The target is a Rha family transcriptional regulator from Betaproteobacteria, possibly a single domain of it: MSKQSLLKAVDLAGGQAPLARAIAAIVPGSKVSQPLIWGWINSAKFEVPPPEMVIPIAEVLNYRMTPHELRPDLYPNPTDALPAHVANHRQHEAA

The starting binder is an antibody Fv: VH: EVQLVESGGGLVQPGGSLRLSCAASGFEEGFPNAHWVRQAPGKGLEWVASIYDFVRFTSYADSVKGRFTISADTSKNTAYLQMNSLRAEDTAVYYCARRRTRYSSYSDDSSLDALAYWGQGTLVTVSS VL: DIQMTQSPSSLSASVGDRVTITCRASQSVYDMLAWYQQKPGKAPKLLIYSADNLASGVPSRFSGSRSGTDFTLTISSLQPEDFATYYCQQGWDDDWTFGQGTKVEIK

Predicted starting complex, target first:
């Protein structure tokens, strides 16, 4: 999978720094930092975001990006890993 | 066509308050971020405040913390700067500015580290 | 805060001259440095983003470069319309800072 979903997440957050701070606020003991996000964006070879970060990123964006949109290889269904009220709203909107 | 239009500037006495507005148009996605930058007469640019609405984060320059509040109304595509306890040194032209979004349709540039869009500015004068 | 030290504060040059303006960051900002041009009475205009990328519609005589924490804006052949003040700005931290500015006057 490409970096495209991570780049969109960064863009929606308004930058690498605000994304890193938002993740740090909800993930206890997080080592996510702006240099780490910069490294993910600028690395040629890694699947990004890392699997453990998919849910935190979706959550800090208030599901403006879903786990499916971030990593469809890990979350193949559009409503995978969504809170129930978010999943119901999205299915209703898509219908 | 992306446009940012500031309003709300004027003359105010020290200790007074003003609310600036920055109306945005031509953006294809909500209101993810907005920035205020000011310039005192004959002086350089000074960043004032930022809002990152989608992640509910705000940031302020030390010179304005506790006195200024940035906010957004996404239904109106408008950001605000509430300025309280104004001082003479707050006299400046206030610009609102935004980053270019990388994944917006037909954006020519993607600039996560730079302010691609600027309004015309609104003058705030704090004088007795 | 990350300090941006810009030099020179002003310069005078002739049309056709090569002009170099420098900006030094007090700590690493990686490549997240922008340059702006501002003419009297106007809002700033983005010239360079990410240290060395030319913004859309900006003439190719403008270029940027980076060496560690030192950044350079170069105008390869100064034109009369390049009379302006130039600012660098770090975009790394969410507490953004600008350099003090460089006023370019054309003889």
């Amino acid at each position: 999978m490409s970096k495209q979903s991570l780049l969109k997440a960064v863009d929606l957050a308004g930058g690498q720094a605000p994304l890193a701070r938002a993740i740090a606020a909800i993930v206890p003991g997080s080592k996510v930092s702006q240099p780490l996000i910069w490294g993910w964006i600028n690395s040629a070879k890694f699947e990004v975001p890392p699997p453990e970060m998919v849910i935190p990123i979706a959550e800090v964006l208030n599901y403006r990006m879903t786990p499916h949109e971030l990593r469809p290889d890990l979350y193949p269904n559009p409503t995978d890993a969504l809170p129930a009220h978010v999943a119901n709203h999205r299915q209703h909107e898509a219908a | 066509e992306v446009q940012l239009v500031e309003s709300g500037g004027g003359l105010v006495q020290p200790g007074g308050s003003l609310r600036l507005s920055c109306a945005a148009s031509g953006f294809e996605e909500g209101f993810p971020n907005a920035h205020w930058v000011r310039q005192a007469p004959g002086k350089g640019l000074e960043w004032v405040a930022s809002i990152y609405d989608f992640v509910r984060f705000t940031s302020y320059a030390d010179s304005v913390k506790g006195r200024f509040t940035i906010s957004a109304d996404t239904s109106k595509n408008t950001a605000y700067l509430q300025m309280n306890s104004l001082r003479a040194e707050d006299t400046a032209v206030y610009y609102c500015a935004r980053r270019r979004t990388r994944y917006s349709s037909y954006s020519d540039d993607s600039s996560l580290d730079a302010l691609a869009y600027w309004g015309q500015g609104t003058l705030v004068t704090v004088s007795s | 805060d990350i300090q941006m030290t810009q030099s020179p504060s002003s310069l005078s040059a002739s049309v056709g001259d090569r002009v170099t303006i420098t900006c030094r960051a007090s700590q690493s900002v990686y490549d997240m440095l922008a340059w702006y041009q501002q003419k009297p009475g106007k809002a700033p205009k983005l010239l360079i983003y990410s240290a060395d990328n030319l913004a859309s519609g900006v003439p190719s005589r403008f270029s940027g470069s980076r060496s560690g924490t030192d950044f350079t804006l170069t105008i390869s052949s100064l034109q009369p319309e390049d009379f302006a003040t130039y600012y660098c700005q770090q975009g790394w931290d969410d507490d953004w800072t600008f350099g003090q500015g460089t006023k370019v006057e054309i003889k």

The site is mostly helical. It runs from target Leu7 through Asp11 and Leu12, crosses a loop at Gly14 and Gly15, and continues from Gln16 to Ala22. Gln34 and Trp38 form one flank, and Val60 to Arg64 form another. At the start, the binder's CDR-H2 covers Leu12, the Gly14 loop and Pro18, CDR-H3 lies near Asp11, and the light chain reaches Trp38 and Arg21.

Binder residues carry HC (heavy chain) or LC (light chain), and unprefixed residues are the target's. Numbering runs sequentially along each chain, with no antibody scheme. Every structure and outcome here is an in silico prediction from a model's assessment of the interface, and nothing is measured. Each variant is built on the incumbent, the best design so far, and compared with it.

## Variant 1: HC 32

Q: What does HC P32Y do in CDR-H1?

A: It performs on a par with the starting design. HC Pro32 only grazes Leu12, and the tyrosine finds no lasting partner. HC Phe54 adds a contact with Leu61, to no evident benefit. The substitution is not kept.

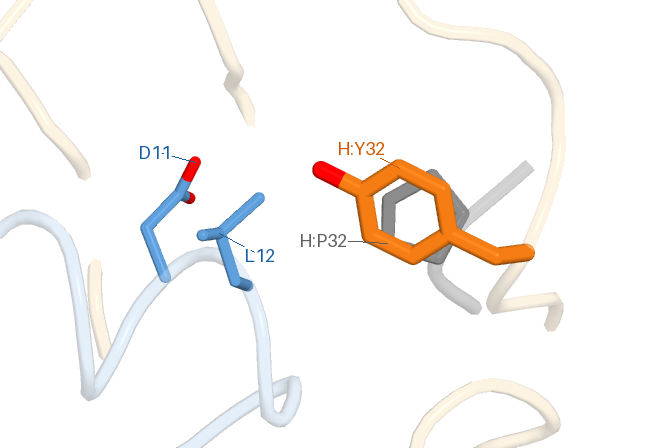
HC P32Y near target Asp11 and Leu12, with the old side chain gray, the new one orange and target residues blue. These views use one predicted model apiece and draw its polar contacts as dashes; the text follows the consensus of the predictions, so the two can differ.

## Variant 2: HC 103

Q: How does HC Y103Q fare in CDR-H3?

A: The prediction is essentially unchanged, so the incumbent stays. HC Tyr103 rests against Lys8, and glutamine gives up that contact, while HC Arg102 gains a hydrogen bond to the Leu7 backbone. Either the ring matters little or the new bond compensates.

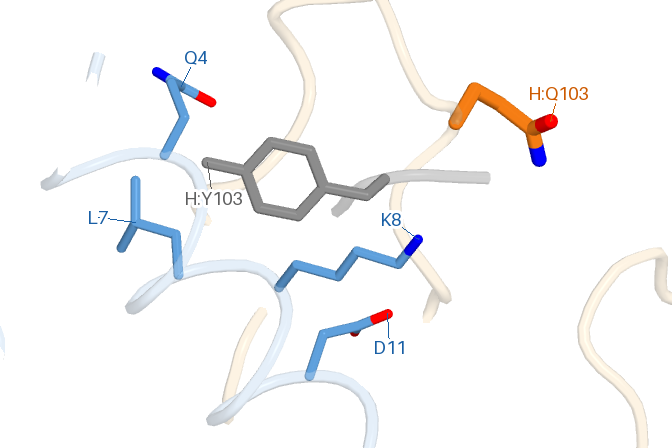
HC Y103Q with target Gln4, Leu7, Lys8 and Asp11.

## Variant 3: HC 52 and 54

Q: What if two CDR-H2 aromatics trade identities, through HC Y52F and HC F54Y?

A: The pair ties with the incumbent and is set aside. HC Phe52 still covers Gly14 and Pro18, and HC Tyr54 still meets Leu12 and Arg64. Only hydroxyls change, so the rings probably do the work.

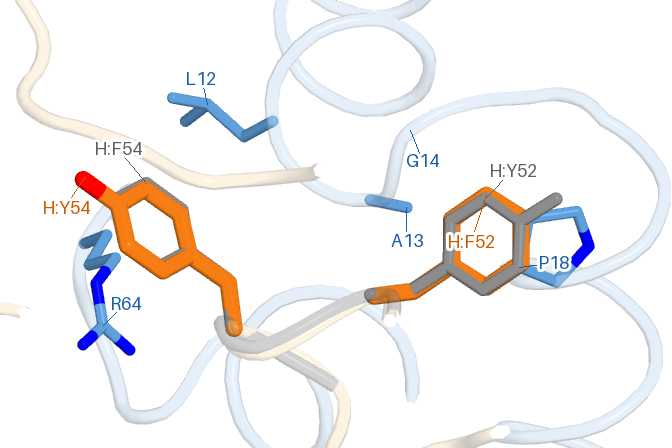
HC Y52F and HC F54Y with target Leu12, Ala13, Gly14, Pro18 and Arg64.

## Variant 4: HC 52

Q: What follows from HC Y52W?

A: It underperforms badly in silico and is dropped. HC Tyr52 lies over Gly14 and Pro18, but with tryptophan the model cannot place the binder reliably. Glycine lets a ring come close to the backbone, and such a close fit may leave no room for an indole.

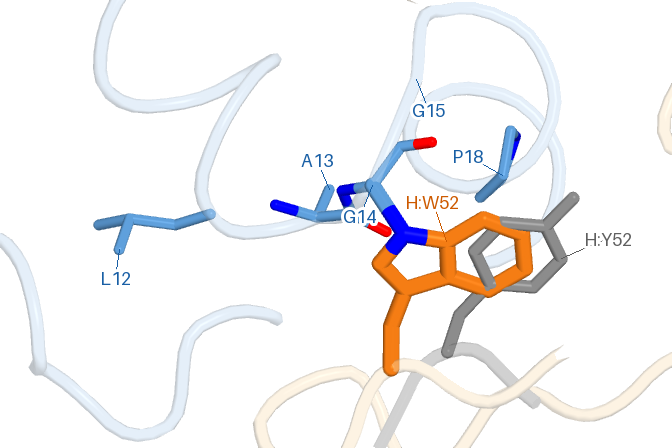
HC Y52W with target Leu12, Ala13, Gly14, Gly15 and Pro18.

## Variant 5: HC 54

Q: And HC F54E?

A: This variant underperforms by a wide margin and is discarded. HC Phe54 contacts Leu12 and Arg64, whereas the glutamate variant has no trustworthy docked structure. A carboxylate could in principle pair with Arg64, but the position more likely needs a nonpolar surface against Leu12.

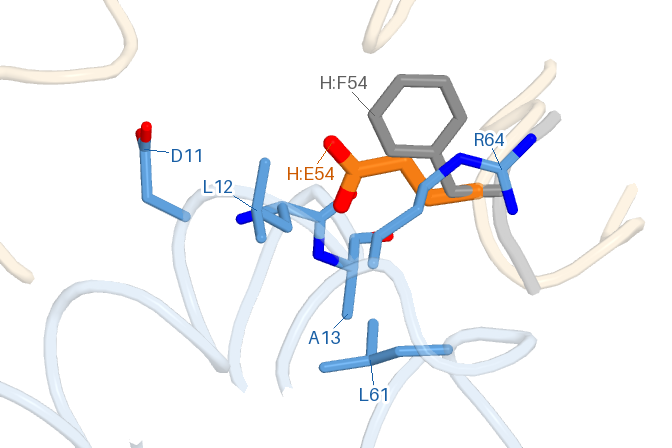
HC F54E, laid onto the earlier design's pose, with target Asp11, Leu12, Ala13, Leu61 and Arg64.

## Variant 6: LC 30

Q: What does LC Y30Q do in CDR-L1?

A: It outperforms the starting design in silico and becomes the incumbent. Glutamine leans on Trp38 as the tyrosine did, so that contact needs no aromatic partner. Elsewhere, HC Leu112 loses Val10 and LC Met32 loses Gln16. These contacts do not explain the gain.

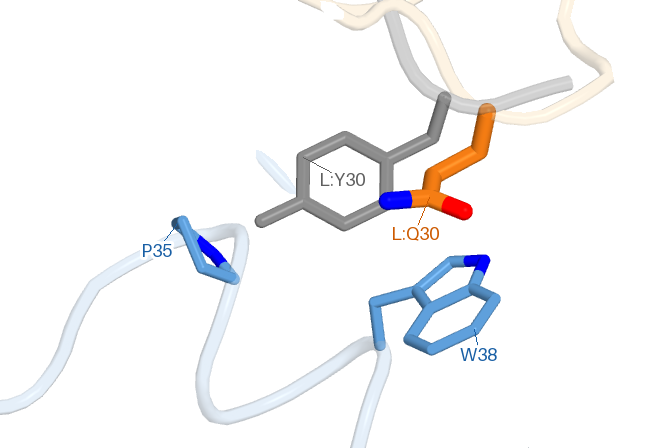
LC Y30Q with target Pro35 and Trp38.

## Variant 7: HC 52 and 103

Q: How do HC Y52M and HC Y103L fare together?

A: They underperform in silico, and neither is kept. HC Met52 retains Gly14 and Pro18 and adds Ala13. HC Tyr103, by now against Asp11, becomes a leucine that only brushes Asp11 and Leu12, and the HC Arg102 backbone loses its hydrogen bond to Asp11. The cost could come from that loosening or from replacing the flat ring at HC 52.

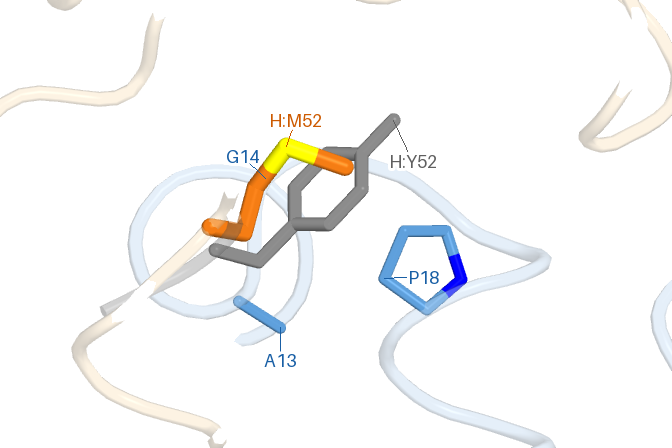
HC Y52M with target Ala13, Gly14 and Pro18.

## Variant 8: LC 92

Q: What comes of LC W92A in CDR-L3?

A: The variant outperforms in silico and takes over as the incumbent. LC Trp92 contacts Gln34, Pro35 and Trp38, with a backbone hydrogen bond to Gln34, while alanine just skims Ala17 and Gln34. However, LC Gln30 now hydrogen-bonds to Gln34, and LC Asp31 both touches and hydrogen-bonds to Trp38. Removing the bulky ring plausibly lets CDR-L1 settle against this flank.

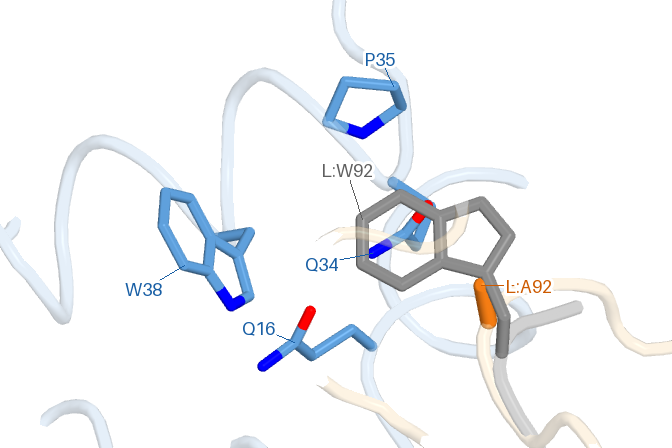
LC W92A with target Gln16, Gln34, Pro35 and Trp38.

## Variant 9: HC 29

Q: What is the effect of HC E29L?

A: The variant draws level with the incumbent and is not adopted. HC Glu29 is marginally in touch with Leu12, and leucine holds no contact, so its hydrophobic surface apparently goes unused. A hydrogen bond from the HC Tyr103 backbone to Asp11 disappears without evident cost.

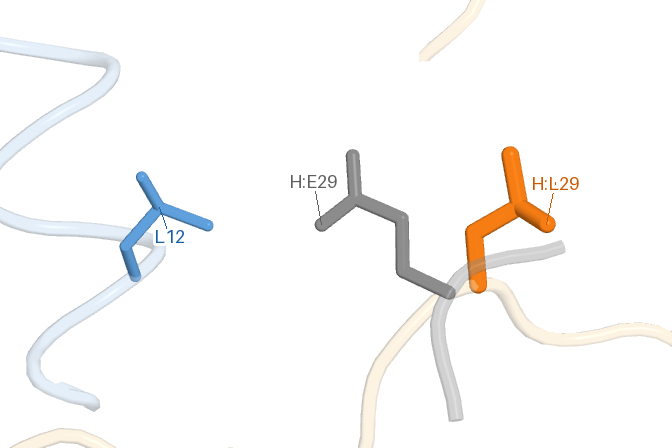
HC E29L with target Leu12.

## Variant 10: LC 32

Q: Does LC M32L change the picture?

A: Hardly, and the incumbent stands. LC Met32 spans Gln16 and Trp38, whereas the shorter, branched leucine reaches only Trp38. HC Leu112 gains a contact with Asp11 as the HC Tyr103 backbone loses its bond there, and these shifts seem to balance.

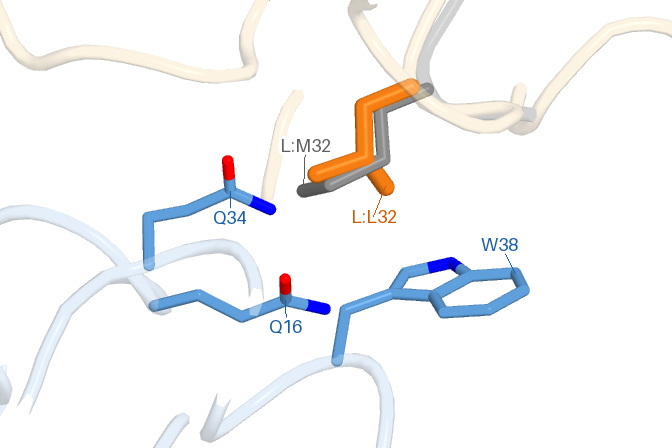
LC M32L with target Gln16, Gln34 and Trp38.

## Variant 11: HC 32 and 52

Q: What happens with HC P32L plus HC Y52E?

A: The pair underperforms severely in silico and is rejected. HC Pro32 had a faint contact with Leu12 and HC Tyr52 covered Gly14 and Pro18, but now no dependable arrangement emerges. Glutamate is the likelier cause, since that patch offers no countercharge and HC 32 earlier tolerated tyrosine. Neither substitution is tested alone, though.

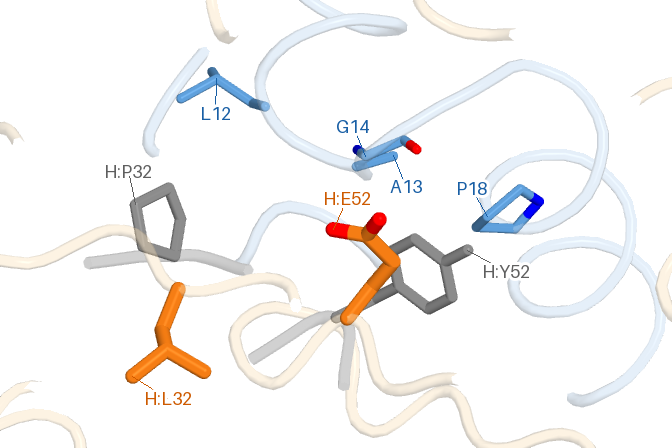
HC P32L and HC Y52E with target Leu12, Ala13, Gly14 and Pro18.

## Variant 12: HC 55 and 99

Q: Where do HC V55L and HC R99N lead?

A: Together they underperform in silico, leaving the incumbent in place. Leucine keeps the Ala13 and Ala22 contacts of HC Val55 and adds Pro18 and Val60. Asparagine scarcely reaches Gly14, where HC Arg99 rested. HC Leu112 gains Asp11 and Gly14, and the HC Phe54 backbone bonds to Asn62, yet the added contacts do not rescue the variant. Crowding by leucine or the loss of arginine's reach and charge could be responsible.

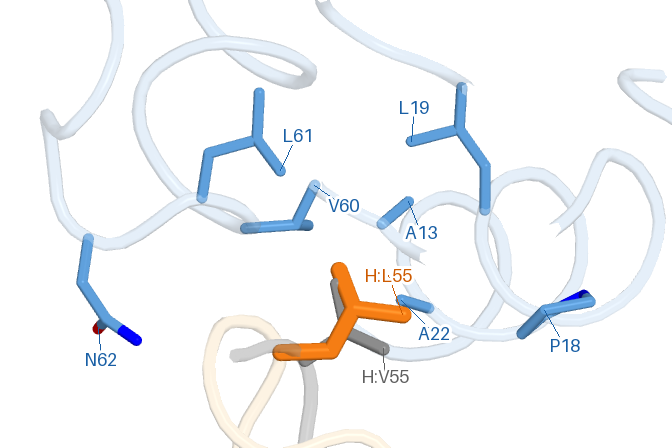
HC V55L with target Ala13, Pro18, Leu19, Ala22, Val60, Leu61 and Asn62.

## Variant 13: LC 93

Q: How does LC D93W compare?

A: It underperforms heavily in silico and goes no further. In the incumbent, LC Asp93 forms a salt bridge with Arg21. Tryptophan trades this for contact with Pro35, and neighbouring LC Asp94 stops resting against Arg21 too. The loop appears to depend on its acidic pairing with that arginine.

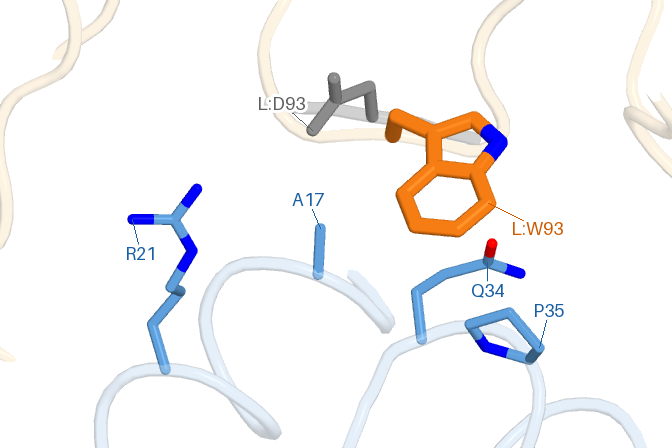
LC D93W with target Ala17, Arg21, Gln34 and Pro35.

## Variant 14: HC 113

Q: What does HC D113Y bring to CDR-H3?

A: It outperforms in silico, giving a new incumbent. HC Asp113 lightly touches Gly15 and Gln16, and the tyrosine has no persistent contact. HC Tyr106 gains Leu7 and Lys8, while LC Asp31 lets go of Trp38 and the HC Tyr103 backbone loses its bond to Asp11. The benefit may be indirect, through a reshaped loop.

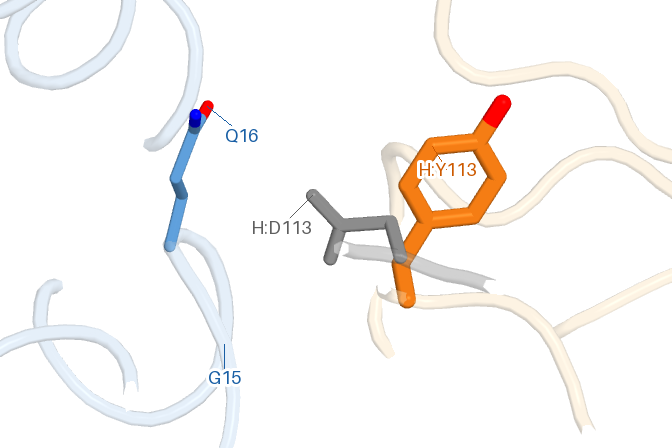
HC D113Y with target Gly15 and Gln16.

## Variant 15: HC 102

Q: What about HC R102L?

A: It matches the incumbent and is left behind. By this stage HC Arg102 only grazes Asp11, and leucine makes no stable contact. The positive charge seems dispensable here, even with an acidic target residue nearby.

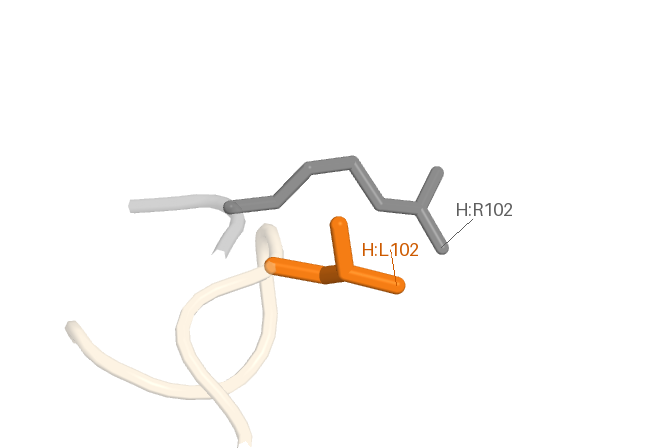
A close-up of HC R102L, with no target residue near enough to be drawn.

## Variant 16: HC 54 and 110

Q: What results from combining HC F54V and HC S110K?

A: The combination outperforms in silico, and both substitutions pass into the incumbent. HC Val54 keeps phenylalanine's contacts with Leu12 and Arg64 and adds Leu61. Neither serine nor lysine at HC 110 engages the target. HC Tyr113 now lies against Gly15 and hydrogen-bonds to the Gln16 backbone. A compact nonpolar residue may suit the leucines, but lysine could equally act through CDR-H3, so the credit cannot be assigned.

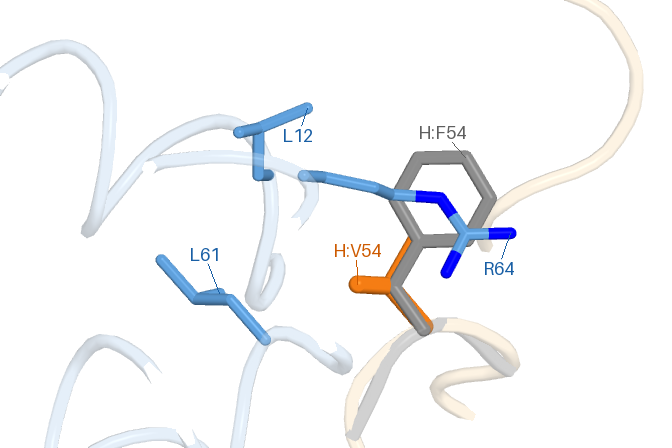
HC F54V with target Leu12, Leu61 and Arg64.

## Variant 17: HC 109

Q: How does HC D109S turn out?

A: Serine underperforms in silico, so aspartate remains. HC Asp109 contacts Leu7 and Val10 and hydrogen-bonds to Gln16, while the shorter serine only just reaches Leu7. HC Tyr106 loses Lys8 and Asp11, and HC Tyr113 loses Gly15. New contacts from HC Arg99 to Gly14 and from HC Tyr103 to Leu7 and Asp11 do not compensate. The aspartate probably anchors the loop.

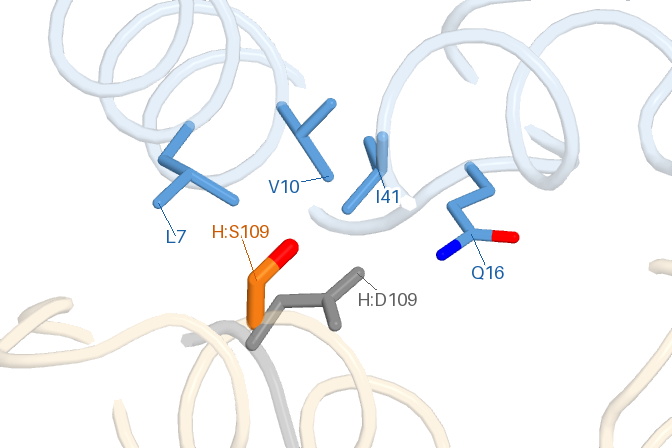
HC D109S with target Leu7, Val10, Gln16 and Ile41.

## Variant 18: HC 57

Q: What does HC F57L do in CDR-H2?

A: It makes no clear difference and is not taken up. Leucine preserves phenylalanine's contacts with Pro18 and Arg21 and adds Ala22, and the HC Thr58 backbone gains a hydrogen bond to Arg21. Nonpolar cover appears sufficient here, with or without a ring.

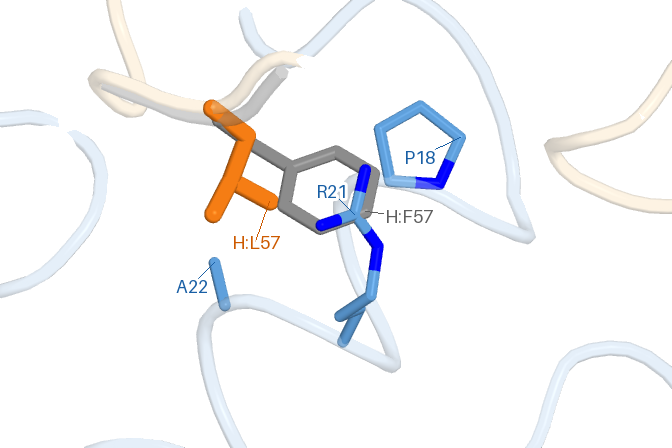
HC F57L with target Pro18, Arg21 and Ala22.

## The resulting design

The overall best is variant 16, which carries HC F54V, S110K and D113Y with LC Y30Q and W92A. It far outperforms the starting design in silico, and its interface is predicted with confidence.

Its sequence is: VH: EVQLVESGGGLVQPGGSLRLSCAASGFEEGFPNAHWVRQAPGKGLEWVASIYDVVRFTSYADSVKGRFTISADTSKNTAYLQMNSLRAEDTAVYYCARRRTRYSSYSDDKSLYALAYWGQGTLVTVSS VL: DIQMTQSPSSLSASVGDRVTITCRASQSVQDMLAWYQQKPGKAPKLLIYSADNLASGVPSRFSGSRSGTDFTLTISSLQPEDFATYYCQQGADDDWTFGQGTKVEIK

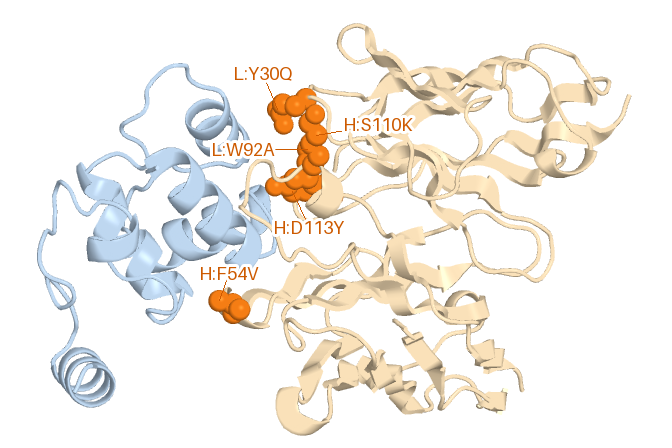
The final complex, with the target pale blue, the binder pale orange and side chains that differ from the start as orange spheres.

## What this target wants

The predictions favor uncharged, largely nonpolar cover from CDR-H2. HC 52 does best with a single aromatic ring over Gly14 and Pro18. HC 54 accepts valine or an aromatic beside Leu12 and Arg64, HC Val55 fits against Ala13, Ala22 and Val60, and HC 57 takes phenylalanine or leucine over Pro18 and Arg21.

In CDR-H3, they favor aspartate at HC 109, bonded to Gln16, and tyrosine at HC 113, which ends up against Gly15 and Gln16. HC Tyr106 and HC Leu112 cover the helix from Leu7 to Asp11, and HC Arg99 forms a salt bridge with Asp11. HC Glu29 sits near the like charge of Asp11, although replacing it in an earlier incumbent brought no gain.

On the light chain, they favor glutamine at LC 30 against Gln34 and Trp38, a small residue at LC 92, and aspartates at LC 93 and 94 near Arg21, with LC Asp94 making the final salt bridge.

The predictions argue against tryptophan at HC 52 or LC 93, serine at HC 109, and glutamate at HC 54 and probably at HC 52. Extra contacts alone are a poor guide, since a smaller side chain can do better, apparently by letting its neighbours fit.